The target is a thioesterase from Oceanospirillales.

Target sequence: MQNHEIDHYGHVNNGVYLDWLQQTGWAHVCQLGLSLELYQQLDRALVVHRHELDYLAPAYKDDALVMATWLVKFDRLSVFRCFQLQRLSDRKTLFRAYSHYVCTRMSNGKACRLPQEFLAAYRQASEV

Starting binder, a nanobody, numbered straight along the chain as shown: EVQLVESGGGLVQAGGSLRLSCVASGIKMGAGGTAWYRQPPGNERDWVATIVFQENYYADSVKGRFTVSRDNAKNTLYLQMNSLEPEDTATYYCWDFRNEIWGQGTLVTVSS

The predicted pose of the binder on its target:
């Protein structure tokens, strides 16, 4: 976990959390086997429709932090994902996000159905 | 039911090794990150190690001696503890960041 950007008050800058959640979400889908090459082969992209962000407590220089992410739900067009940032020392939740992604064709940007390859990976990630 | 169950604790001589396991049921260990904490007798729970995706982080007191790993297929978190010292004596707990739950703990006693 890295945090190199501190605001005027000695707190982690709120804008940095968006960078972290994008990196974390991408790391998760790559772990599921959904590579950039597969997105390109299938002519698909997941485009952010909406982020809902909760800034619950400040993070400070030298805090050890971890960001968790998981899929909440998905249907034929959409994926919903949660993010949660916690401090390791006390497990306090500092930031939470709920994000809505819409599947589009990479070639023309129009909404389209999630391919079965993605749905299979998402189901497997959600199974016990 | 969501559960984390630790095992592998026991009595070991200083300088020895143990491998702890934490098996999850009712949840999937994954991108959310999982960690080991320990509670020495009469003290608070202290962070030991964390694994998120393929990155591992360690408390200074255990660096070089402990290794955290995860087998996603077995839904199991491991802690390999080498070069054990008496101050490593504690009940070891696993923690899942997504579900914010603890396991029941496994006691490790390191004798001098």
């Amino acid at each position: 976990m890295q945090n190199h950007e501190i605001d005027h008050y000695g707190h982690v800058n709120n804008g940095v959390y968006l960078d972290w959640l994008q990196q974390t979400g991408w790391a998760h889908v790559c772990q599921l086997g959904l590579s950039l090459e597969l997105y390109q082969q299938l002519d698909r992209a997941l485009v952010v429709h909406r982020h809902e962000l909760d800034y619950l407590a400040p993070a400070y220089k030298d805090d050890a932090l971890v960001m968790a992410t998981w899929l909440v739900k998905f249907d034929r067009l959409s994926v919903f994902r949660c993010f949660q940032l916690q401090r390791l020392s006390d497990r306090k939740t500092l930031f939470r996000a709920y994000s809505h992604y819409v599947c589009t064709r990479m070639s023309n940007g129009k909404a389209c159905r999630l391919p079965q390859e993605f749905l299979a990976a998402y189901r497997q990630a959600s199974e016990v | 039911e969501v559960q984390l169950v630790e095992s592998g604790g026991g009595l070991v001589q200083a300088g020895g090794s143990l491998r702890l396991s934490c098996v999850a049921s009712g949840i999937k260990m994954g991108a959310g990150g999982t960690a080991w904490y320990r509670q020495p007798p009469g003290n608070e729970r202290d962070w030991v190690a964390t694994i998120v995706f393929q990155e591992n982080y360690y408390a200074d007191s255990v660096k070089g001696r402990f290794t955290v790993s995860r087998d996603n297929a077995k839904n199991t978190l491991y802690l390999q503890m080498n070069s054990l010292e008496p101050e490593d004596t504690a009940t070891y707990y696993c923690w899942d960041f997504r579900n914010e739950i603890w396991g029941q703990g496994t006691l490790v006693t390191v004798s001098s």

All structures and all changes in binding described here were computed, with a structure prediction model judging the interface; nothing was measured in a lab.

## Round 1: A31Q + R98L

Ala31, in CDR1, became Gln, and Arg98, in CDR3, became Leu. Computed binding went down, so neither edit was kept. In the parent sequence, Ala31 lay against the target's His28, on a helix, while Arg98 sat against Trp70, on a strand. Gln31 gave up the His28 contact and used its side chain to hydrogen-bond the backbone of the target's Ala125, near the C-terminal end. Leu98 stayed against Trp70. Swapping a small apolar contact for a polar one may have cost something at position 31, but the round cannot separate the two edits.

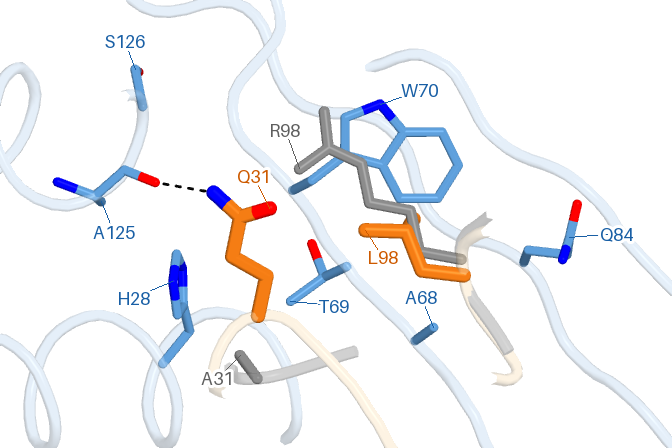
Close-up of A31Q + R98L, with old side chains in gray, new ones in orange and target residues, including His28, Trp70 and Ala125, in blue. Only one of the repeated predictions is pictured each time, with dashes for its possible hydrogen bonds; the text goes by what most predictions agree on, which may be fewer bonds.

## Round 2: G26N + F97R

Gly26, at the start of CDR1, became Asn, and Phe97, in CDR3, became Arg. The modelled interaction got much weaker, and the parent sequence stayed as it was. Gly26 had only grazed the target's Val128. Phe97 had been far more engaged, resting on Val66, Gln86 and Leu88. With both edits in place, the model could no longer settle on a reliable placement for either residue. A likely reason is that Arg97 brought a positive charge to a largely apolar patch, though G26N was never tested apart from it.

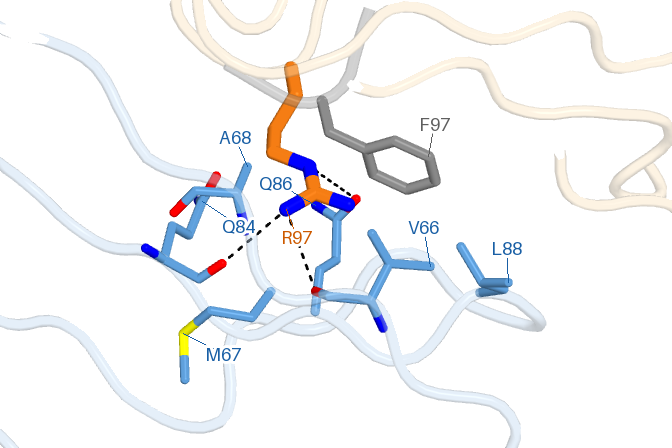
Close-up of F97R, with the target's Val66, Gln86 and Leu88 among the residues drawn.

## Round 3: F97V + N99R

Two CDR3 residues changed: Phe97 to Val and Asn99 to Arg. Computed binding went up, and both edits were carried forward. Val97 kept the contacts with the target's Val66 and Gln86, let go of Leu88, and reached Ala68. Its backbone also hydrogen-bonded Gln84. Position 99 had no lasting contact with the target before or after. Elsewhere, the binder's Lys28 now met Val128, Trp47 met Ala64, and Trp95 hydrogen-bonded Gln86. The smaller apolar side chain may have let the loop sit closer to the strands, but a contribution from Arg99 cannot be ruled out.

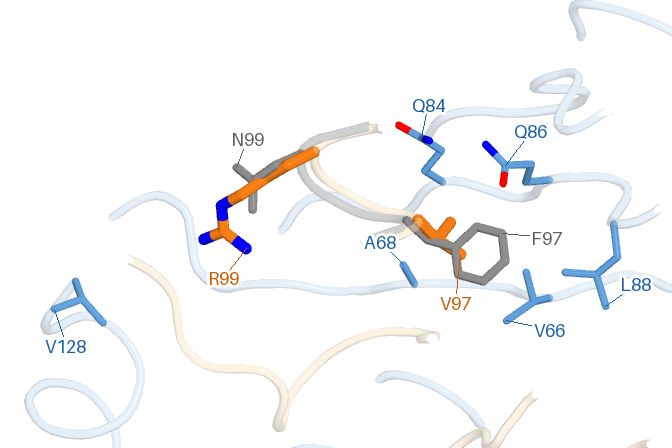
Close-up of F97V + N99R, with the target's Val66, Ala68, Gln84 and Gln86 among the residues drawn.

## Round 4: F53H + R99G

Phe53, in CDR2, became His, and the newly acquired Arg99 became Gly. The modelled interaction got weaker, and both edits were dropped. Phe53 had been resting on the target's Ala27, on a helix. His53 held that contact, added His28, and hydrogen-bonded Gln31. Position 99 again made no lasting contact either way, while the binder's Trp47 lost its hold on Ala64. On paper His53 did more than Phe53, so the listed contacts do not account for the drop. Perhaps the more polar ring was simply a poorer match for this surface.

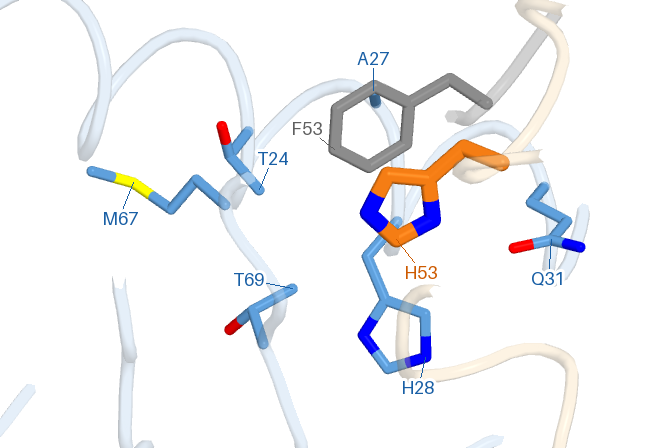
Close-up of F53H, with the target's Ala27, His28 and Gln31 among the residues drawn.

## Round 5: G33A

Gly33, late in CDR1, became Ala. Computed binding hardly moved, and the parent sequence kept its glycine. Both versions of the residue made only light contact with the target's Val66 and Ala68. Two contacts elsewhere disappeared: the binder's Trp47 with Ala64, and the hydrogen bond from the backbone of Val97 to Gln84. Their loss did not show in the overall result. A single added methyl group is a small change, which fits the flat outcome.

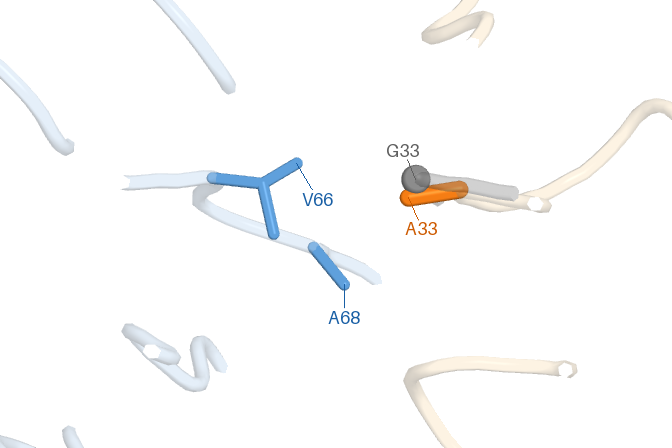
Close-up of G33A, with the target's Val66 and Ala68.

## Round 6: V52L + F53W

Neighbouring CDR2 residues were enlarged together, Val52 to Leu and Phe53 to Trp. The modelled interaction got weaker, and neither edit was kept. Leu52 stayed on the target's Val66, just as Val52 had. Trp53 covered more of the helix than Phe53 did, touching His28 and Gln31 as well as Ala27. More contact did not bring stronger predicted binding here, and the contacts give no clear reason. The bulkier Trp may have fitted less comfortably than Phe, but the two edits were not separated.

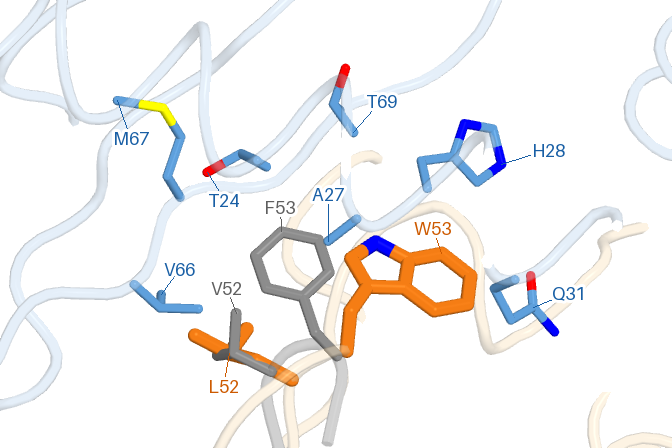
Close-up of V52L + F53W, with the target's Ala27, His28, Gln31 and Val66 among the residues drawn.

## Round 7: Y57Q

Tyr57, at the far end of CDR2, became Gln. Computed binding went up, and Gln57 joined the parent sequence. Tyr57 had made no lasting contact with the target. The side chain of Gln57 formed a hydrogen bond to the backbone of Leu65, at the edge of a target strand. As this was the only edit, the gain belongs to it. The likely reason is that the polar amide found a backbone partner where the tyrosine had found nothing.

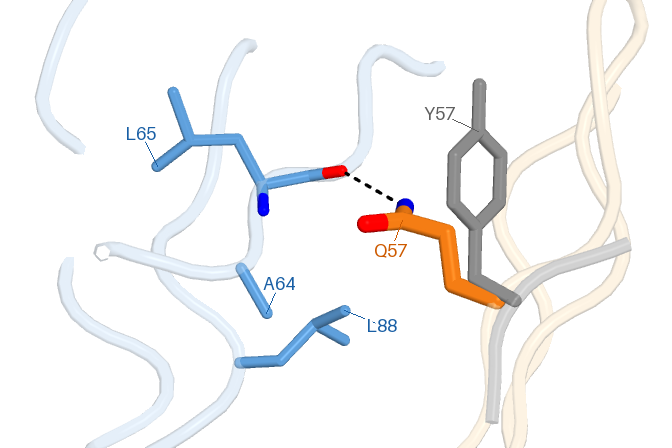
Close-up of Y57Q, with the target's Ala64, Leu65 and Leu88.

## Round 8: G32P + T50Q

Gly32, in CDR1, became Pro, and Thr50, at the start of CDR2, became Gln. The modelled interaction got much weaker, and both edits were discarded. Gly32 had lightly touched the target's Ala68; Pro32 brushed Met67, Ala68 and Thr69. Thr50 had sat against Leu88, whereas Gln50 moved to Val66. The damage spread further: the binder's Trp47 lost Ala64, Gln57 lost its hydrogen bond to Leu65, and Val97 lost Val66. Proline is much more rigid than glycine and may have forced the loop out of shape, although T50Q could share the blame.

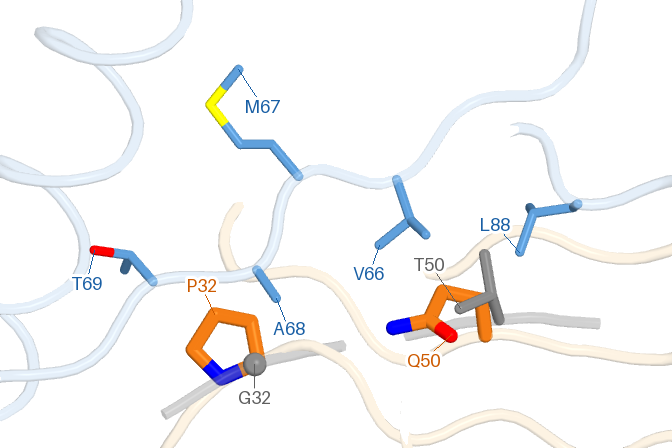
Close-up of G32P + T50Q, with the target's Val66, Ala68 and Leu88 among the residues drawn.

## Round 9: G33A

The Gly33 to Ala edit was tried again, this time on a parent sequence that contained Gln57. Computed binding stayed about level, and Gly33 remained. The glycine had touched the target's Val66 and Ala68 lightly; the alanine made a similarly light contact with Ala68 alone. As before, one extra methyl group seems too small a change to matter much by itself.

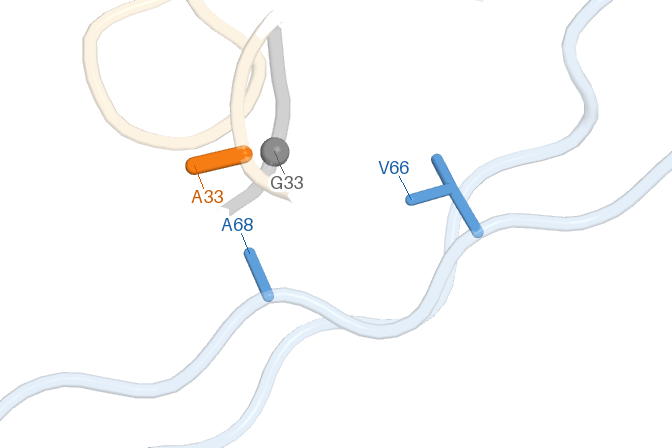
Close-up of G33A, with the target's Val66 and Ala68.

## Round 10: A31L + G33A

Ala31 became Leu, with G33A alongside it. The modelled interaction got stronger, and both edits entered the parent sequence. Ala31 had been joined to the target's Thr69 by a hydrogen bond between the two backbones. Leu31 instead settled against the helix residues His28, Gln31 and Leu32. Ala33 still made only light contact with Val66 and Ala68. The binder's Lys28 gained a backbone-to-backbone hydrogen bond with Val128, while Val97 lost Ala68. G33A alone had just left this same parent unchanged, so the gain points to Leu31, acting alone or together with Ala33. Its larger apolar side chain probably suited the helix better.

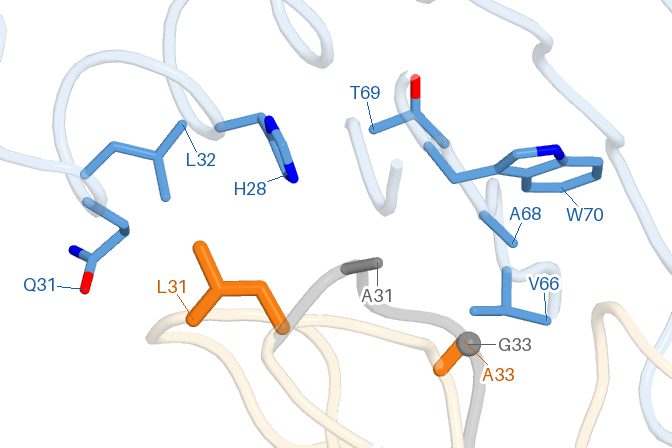
Close-up of A31L + G33A, with the target's His28, Gln31, Leu32 and Ala68 among the residues drawn.

## Round 11: V52S + E55Y

In CDR2, Val52 became Ser and Glu55 became Tyr. Computed binding was essentially unchanged, and the edits were not kept. Ser52 lost Val52's contact with the target's Val66. Tyr55 grazed Leu65, where Glu55 had made no lasting contact. Nearby, the binder's Gln54 gained a hydrogen bond to Thr24 and a contact with Ala27, but Lys28 lost its backbone bond to Val128. These gains and losses may have roughly cancelled out.

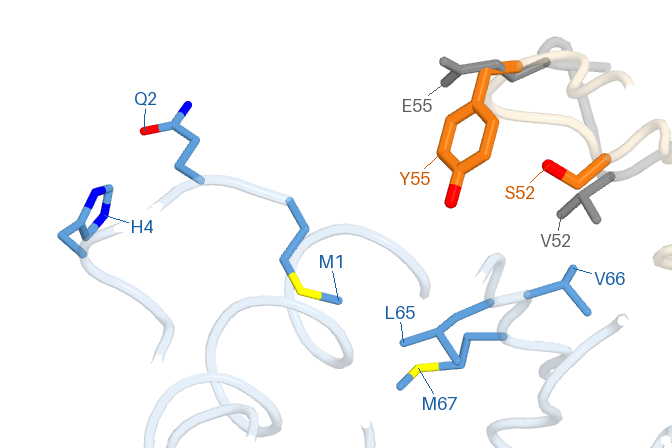
Close-up of V52S + E55Y, with the target's Leu65, Val66 and Met67 among the residues drawn.

## Round 12: L31S + R98N

Leu31 became Ser, and Arg98 became Asn. The modelled interaction got weaker, and the parent sequence kept Leu31 and Arg98. Leu31's firm contacts with His28, Gln31 and Leu32 gave way to glancing ones with His28, Thr69, Trp70 and Ala125. Asn98 remained against Trp70. The binder's Lys28 exchanged its backbone bond with Val128 for a contact with Glu127, and the backbone of Gly30 hydrogen-bonded the target's Gln31. The small, polar serine probably could not replace leucine's apolar contact, though R98N may have added to the loss.

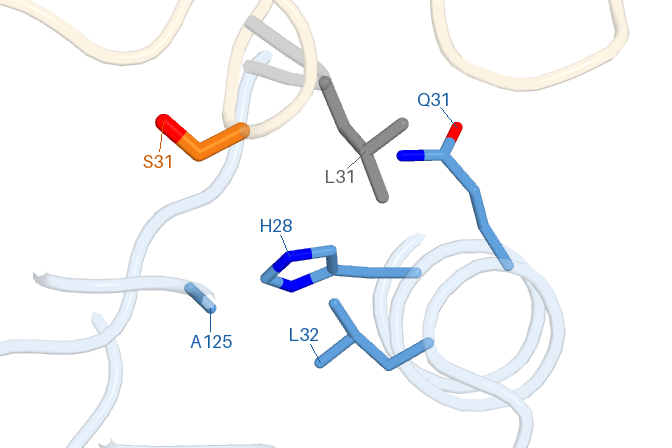
Close-up of L31S, with the target's His28, Gln31, Leu32 and Ala125.

## Round 13: G26I + R98N

Gly26 became Ile, and R98N was tried again in this new pairing. Computed binding held about steady, and neither edit was adopted. Ile26 settled against the target's Val128, which Gly26 had only skimmed, but the binder's Lys28 lost both of its contacts with that same residue. Asn98 left Trp70 and used its side chain to hydrogen-bond the backbone of Thr69. One apolar contact at Val128 may simply have replaced another. Any cost of R98N could also have been masked by G26I.

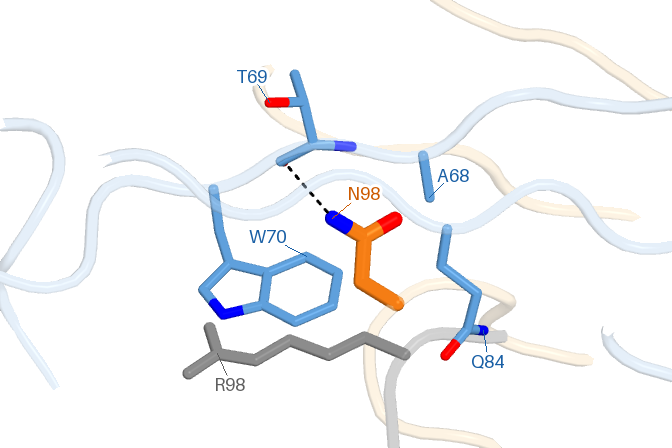
Close-up of R98N, with the target's Ala68, Thr69, Trp70 and Gln84.

## Round 14: R98F

Arg98 became Phe, with nothing else altered. The modelled interaction got much weaker, and Arg98 stayed. Phe98 still rested on the target's Trp70, as the arginine had, and the only other listed loss was the contact between the binder's Leu31 and the target's Gln31. Those contacts explain little of so large a drop. Arginine is charged and phenylalanine is not, so this spot may need a polar side chain even beside an aromatic neighbour.

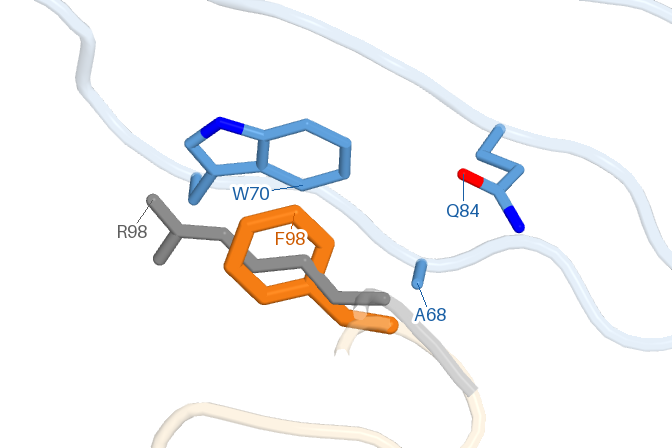
Close-up of R98F, with the target's Ala68, Trp70 and Gln84.

## Round 15: F53Y + R99K

Phe53 became Tyr, and Arg99 became Lys. Computed binding was about the same, and the parent sequence was left alone. Phe53 had lain against the target's Thr24, Ala27, His28 and Thr69. Tyr53 lost Thr24, gained Gln31, and formed a side-chain hydrogen bond to the backbone of Thr69. Arg99's faint contact with Val128 vanished with Lys99, as did the backbone bond between the binder's Lys28 and Val128. Tyrosine keeps the aromatic ring, which may be why so little changed.

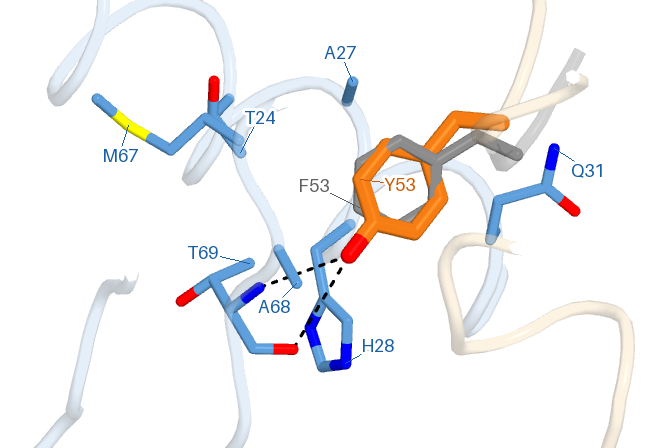
Close-up of F53Y, with the target's Thr24, Ala27, Gln31 and Thr69 among the residues drawn.

## Round 16: Q54I + E55K

Two more CDR2 edits followed, Gln54 to Ile and Glu55 to Lys. The modelled interaction stayed at much the same strength, and neither was kept. Gln54 had rested on the target's Gln31, but Ile54 made no lasting contact. Position 55 had none with either residue, despite its reversal of charge. The binder's Val97 regained Ala68, while Lys28 lost its backbone bond to Val128. Position 55 probably lies too far from the target's charges to matter much.

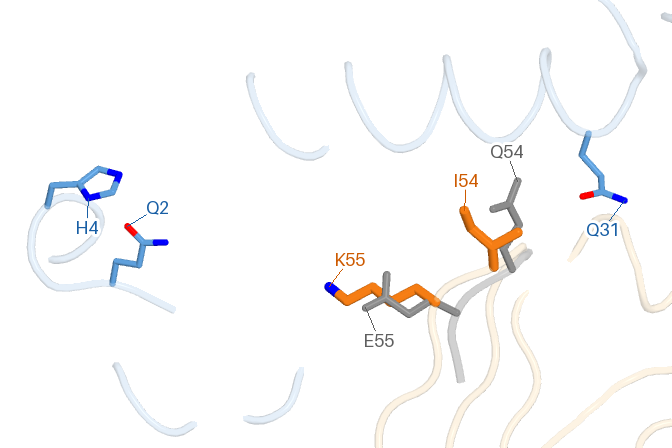
Close-up of Q54I + E55K, with the target's Gln2, His4 and Gln31.

## Round 17: K28R + R99Y

Lys28, in CDR1, became Arg, and Arg99 became Tyr. Computed binding went down, so both original residues stayed. Lys28 had met the target's Val128 through a backbone-to-backbone hydrogen bond and direct contact. Arg28 shifted to Ala125 and Glu127. Tyr99 lost Arg99's slight touch on Val128. The binder's Val97 regained Ala68, but Leu31 lost Gln31 and Leu32. Lys and Arg carry the same charge, so the weakened apolar contact at Leu31 is a likelier cause, with the share of each edit unknown.

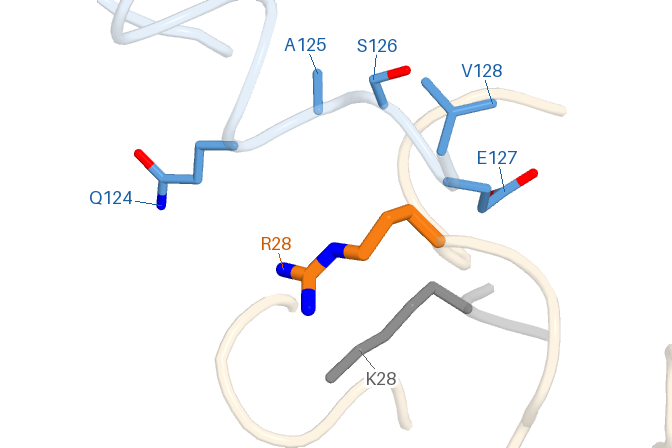
Close-up of K28R, with the target's Ala125, Glu127 and Val128 among the residues drawn.

## Round 18: V52F + E55F

Val52 and Glu55 both became Phe. Computed binding barely shifted, and the edits were not carried forward. Phe52 kept Val52's contact with the target's Val66 and extended to Thr24 and Met67. Phe55, like Glu55, made no lasting contact. The binder's Lys28 again lost its backbone bond to Val128. That loss may have offset the added apolar contact at position 52.

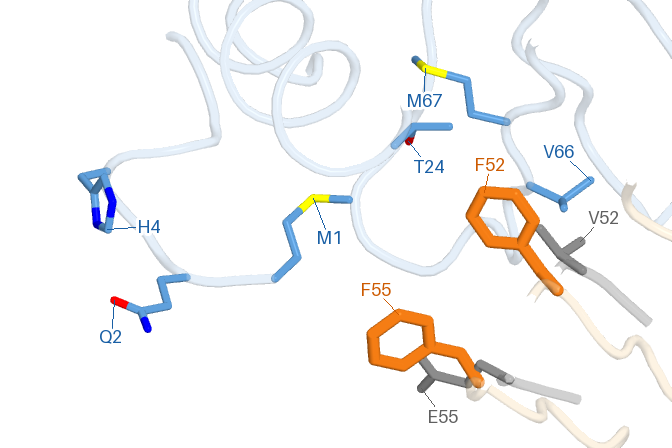
Close-up of V52F + E55F, with the target's Thr24, Val66 and Met67 among the residues drawn.

## The best design

The strongest predicted binder was the parent sequence set in round 10, which carries A31L, G33A, Y57Q, F97V and N99R. Its computed binding was far stronger than that of the starting nanobody.

Final sequence: EVQLVESGGGLVQAGGSLRLSCVASGIKMGLGATAWYRQPPGNERDWVATIVFQENQYADSVKGRFTVSRDNAKNTLYLQMNSLEPEDTATYYCWDVRREIWGQGTLVTVSS

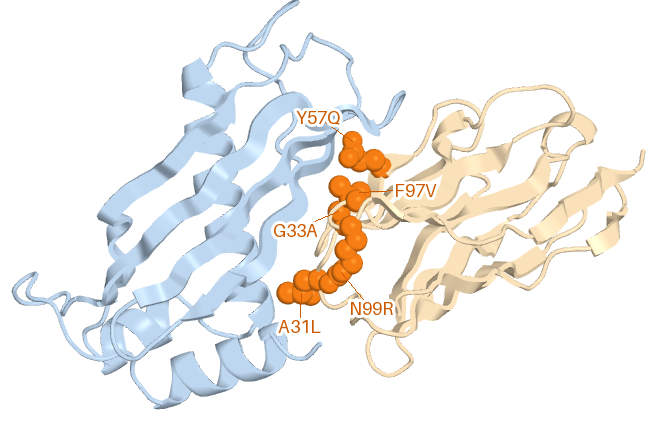
The whole final complex, with the target in pale blue, the binder in pale orange, and the side chains that differ from the start as orange spheres.

## What this target wants from a binder

The predictions favor an apolar side chain at position 31, large enough to cover the target's helix at His28, Gln31 and Leu32. Leu did this best, while Gln and Ser both came with weaker results, each in a pair. At position 97, facing Val66 and Gln86, they favor a compact apolar residue such as Val. Arg there coincided with a collapse, though G26N was also present.

Position 57 suits Gln, whose side chain can reach the backbone of Leu65; this is the cleanest gain, because it was tested alone. Position 98, beside Trp70, is best left as Arg. Phe alone was heavily penalized, Leu also fell in a pair, and Asn gave mixed results. Position 53 favors Phe, with Tyr about as good in its one pairing; His and Trp came with losses, again in pairs.

Positions 33, 52, 54 and 55 look tolerant, so they offer little obvious leverage. Pro at position 32 is best avoided, with the caution that it was tried only alongside T50Q. Lys28 is worth keeping, since its one replacement came with a loss, though its backbone bond to Val128 disappeared in several rounds without harm. Trp95, Glu100 and the framework residues Tyr37, Trp47 and Trp102 also touch the target in the final model, but they were never varied, so their importance is untested.

The broader lesson is that adding contacts did not reliably strengthen predicted binding. The character of the side chain, and its fit with the particular patch it faces, seemed to matter more.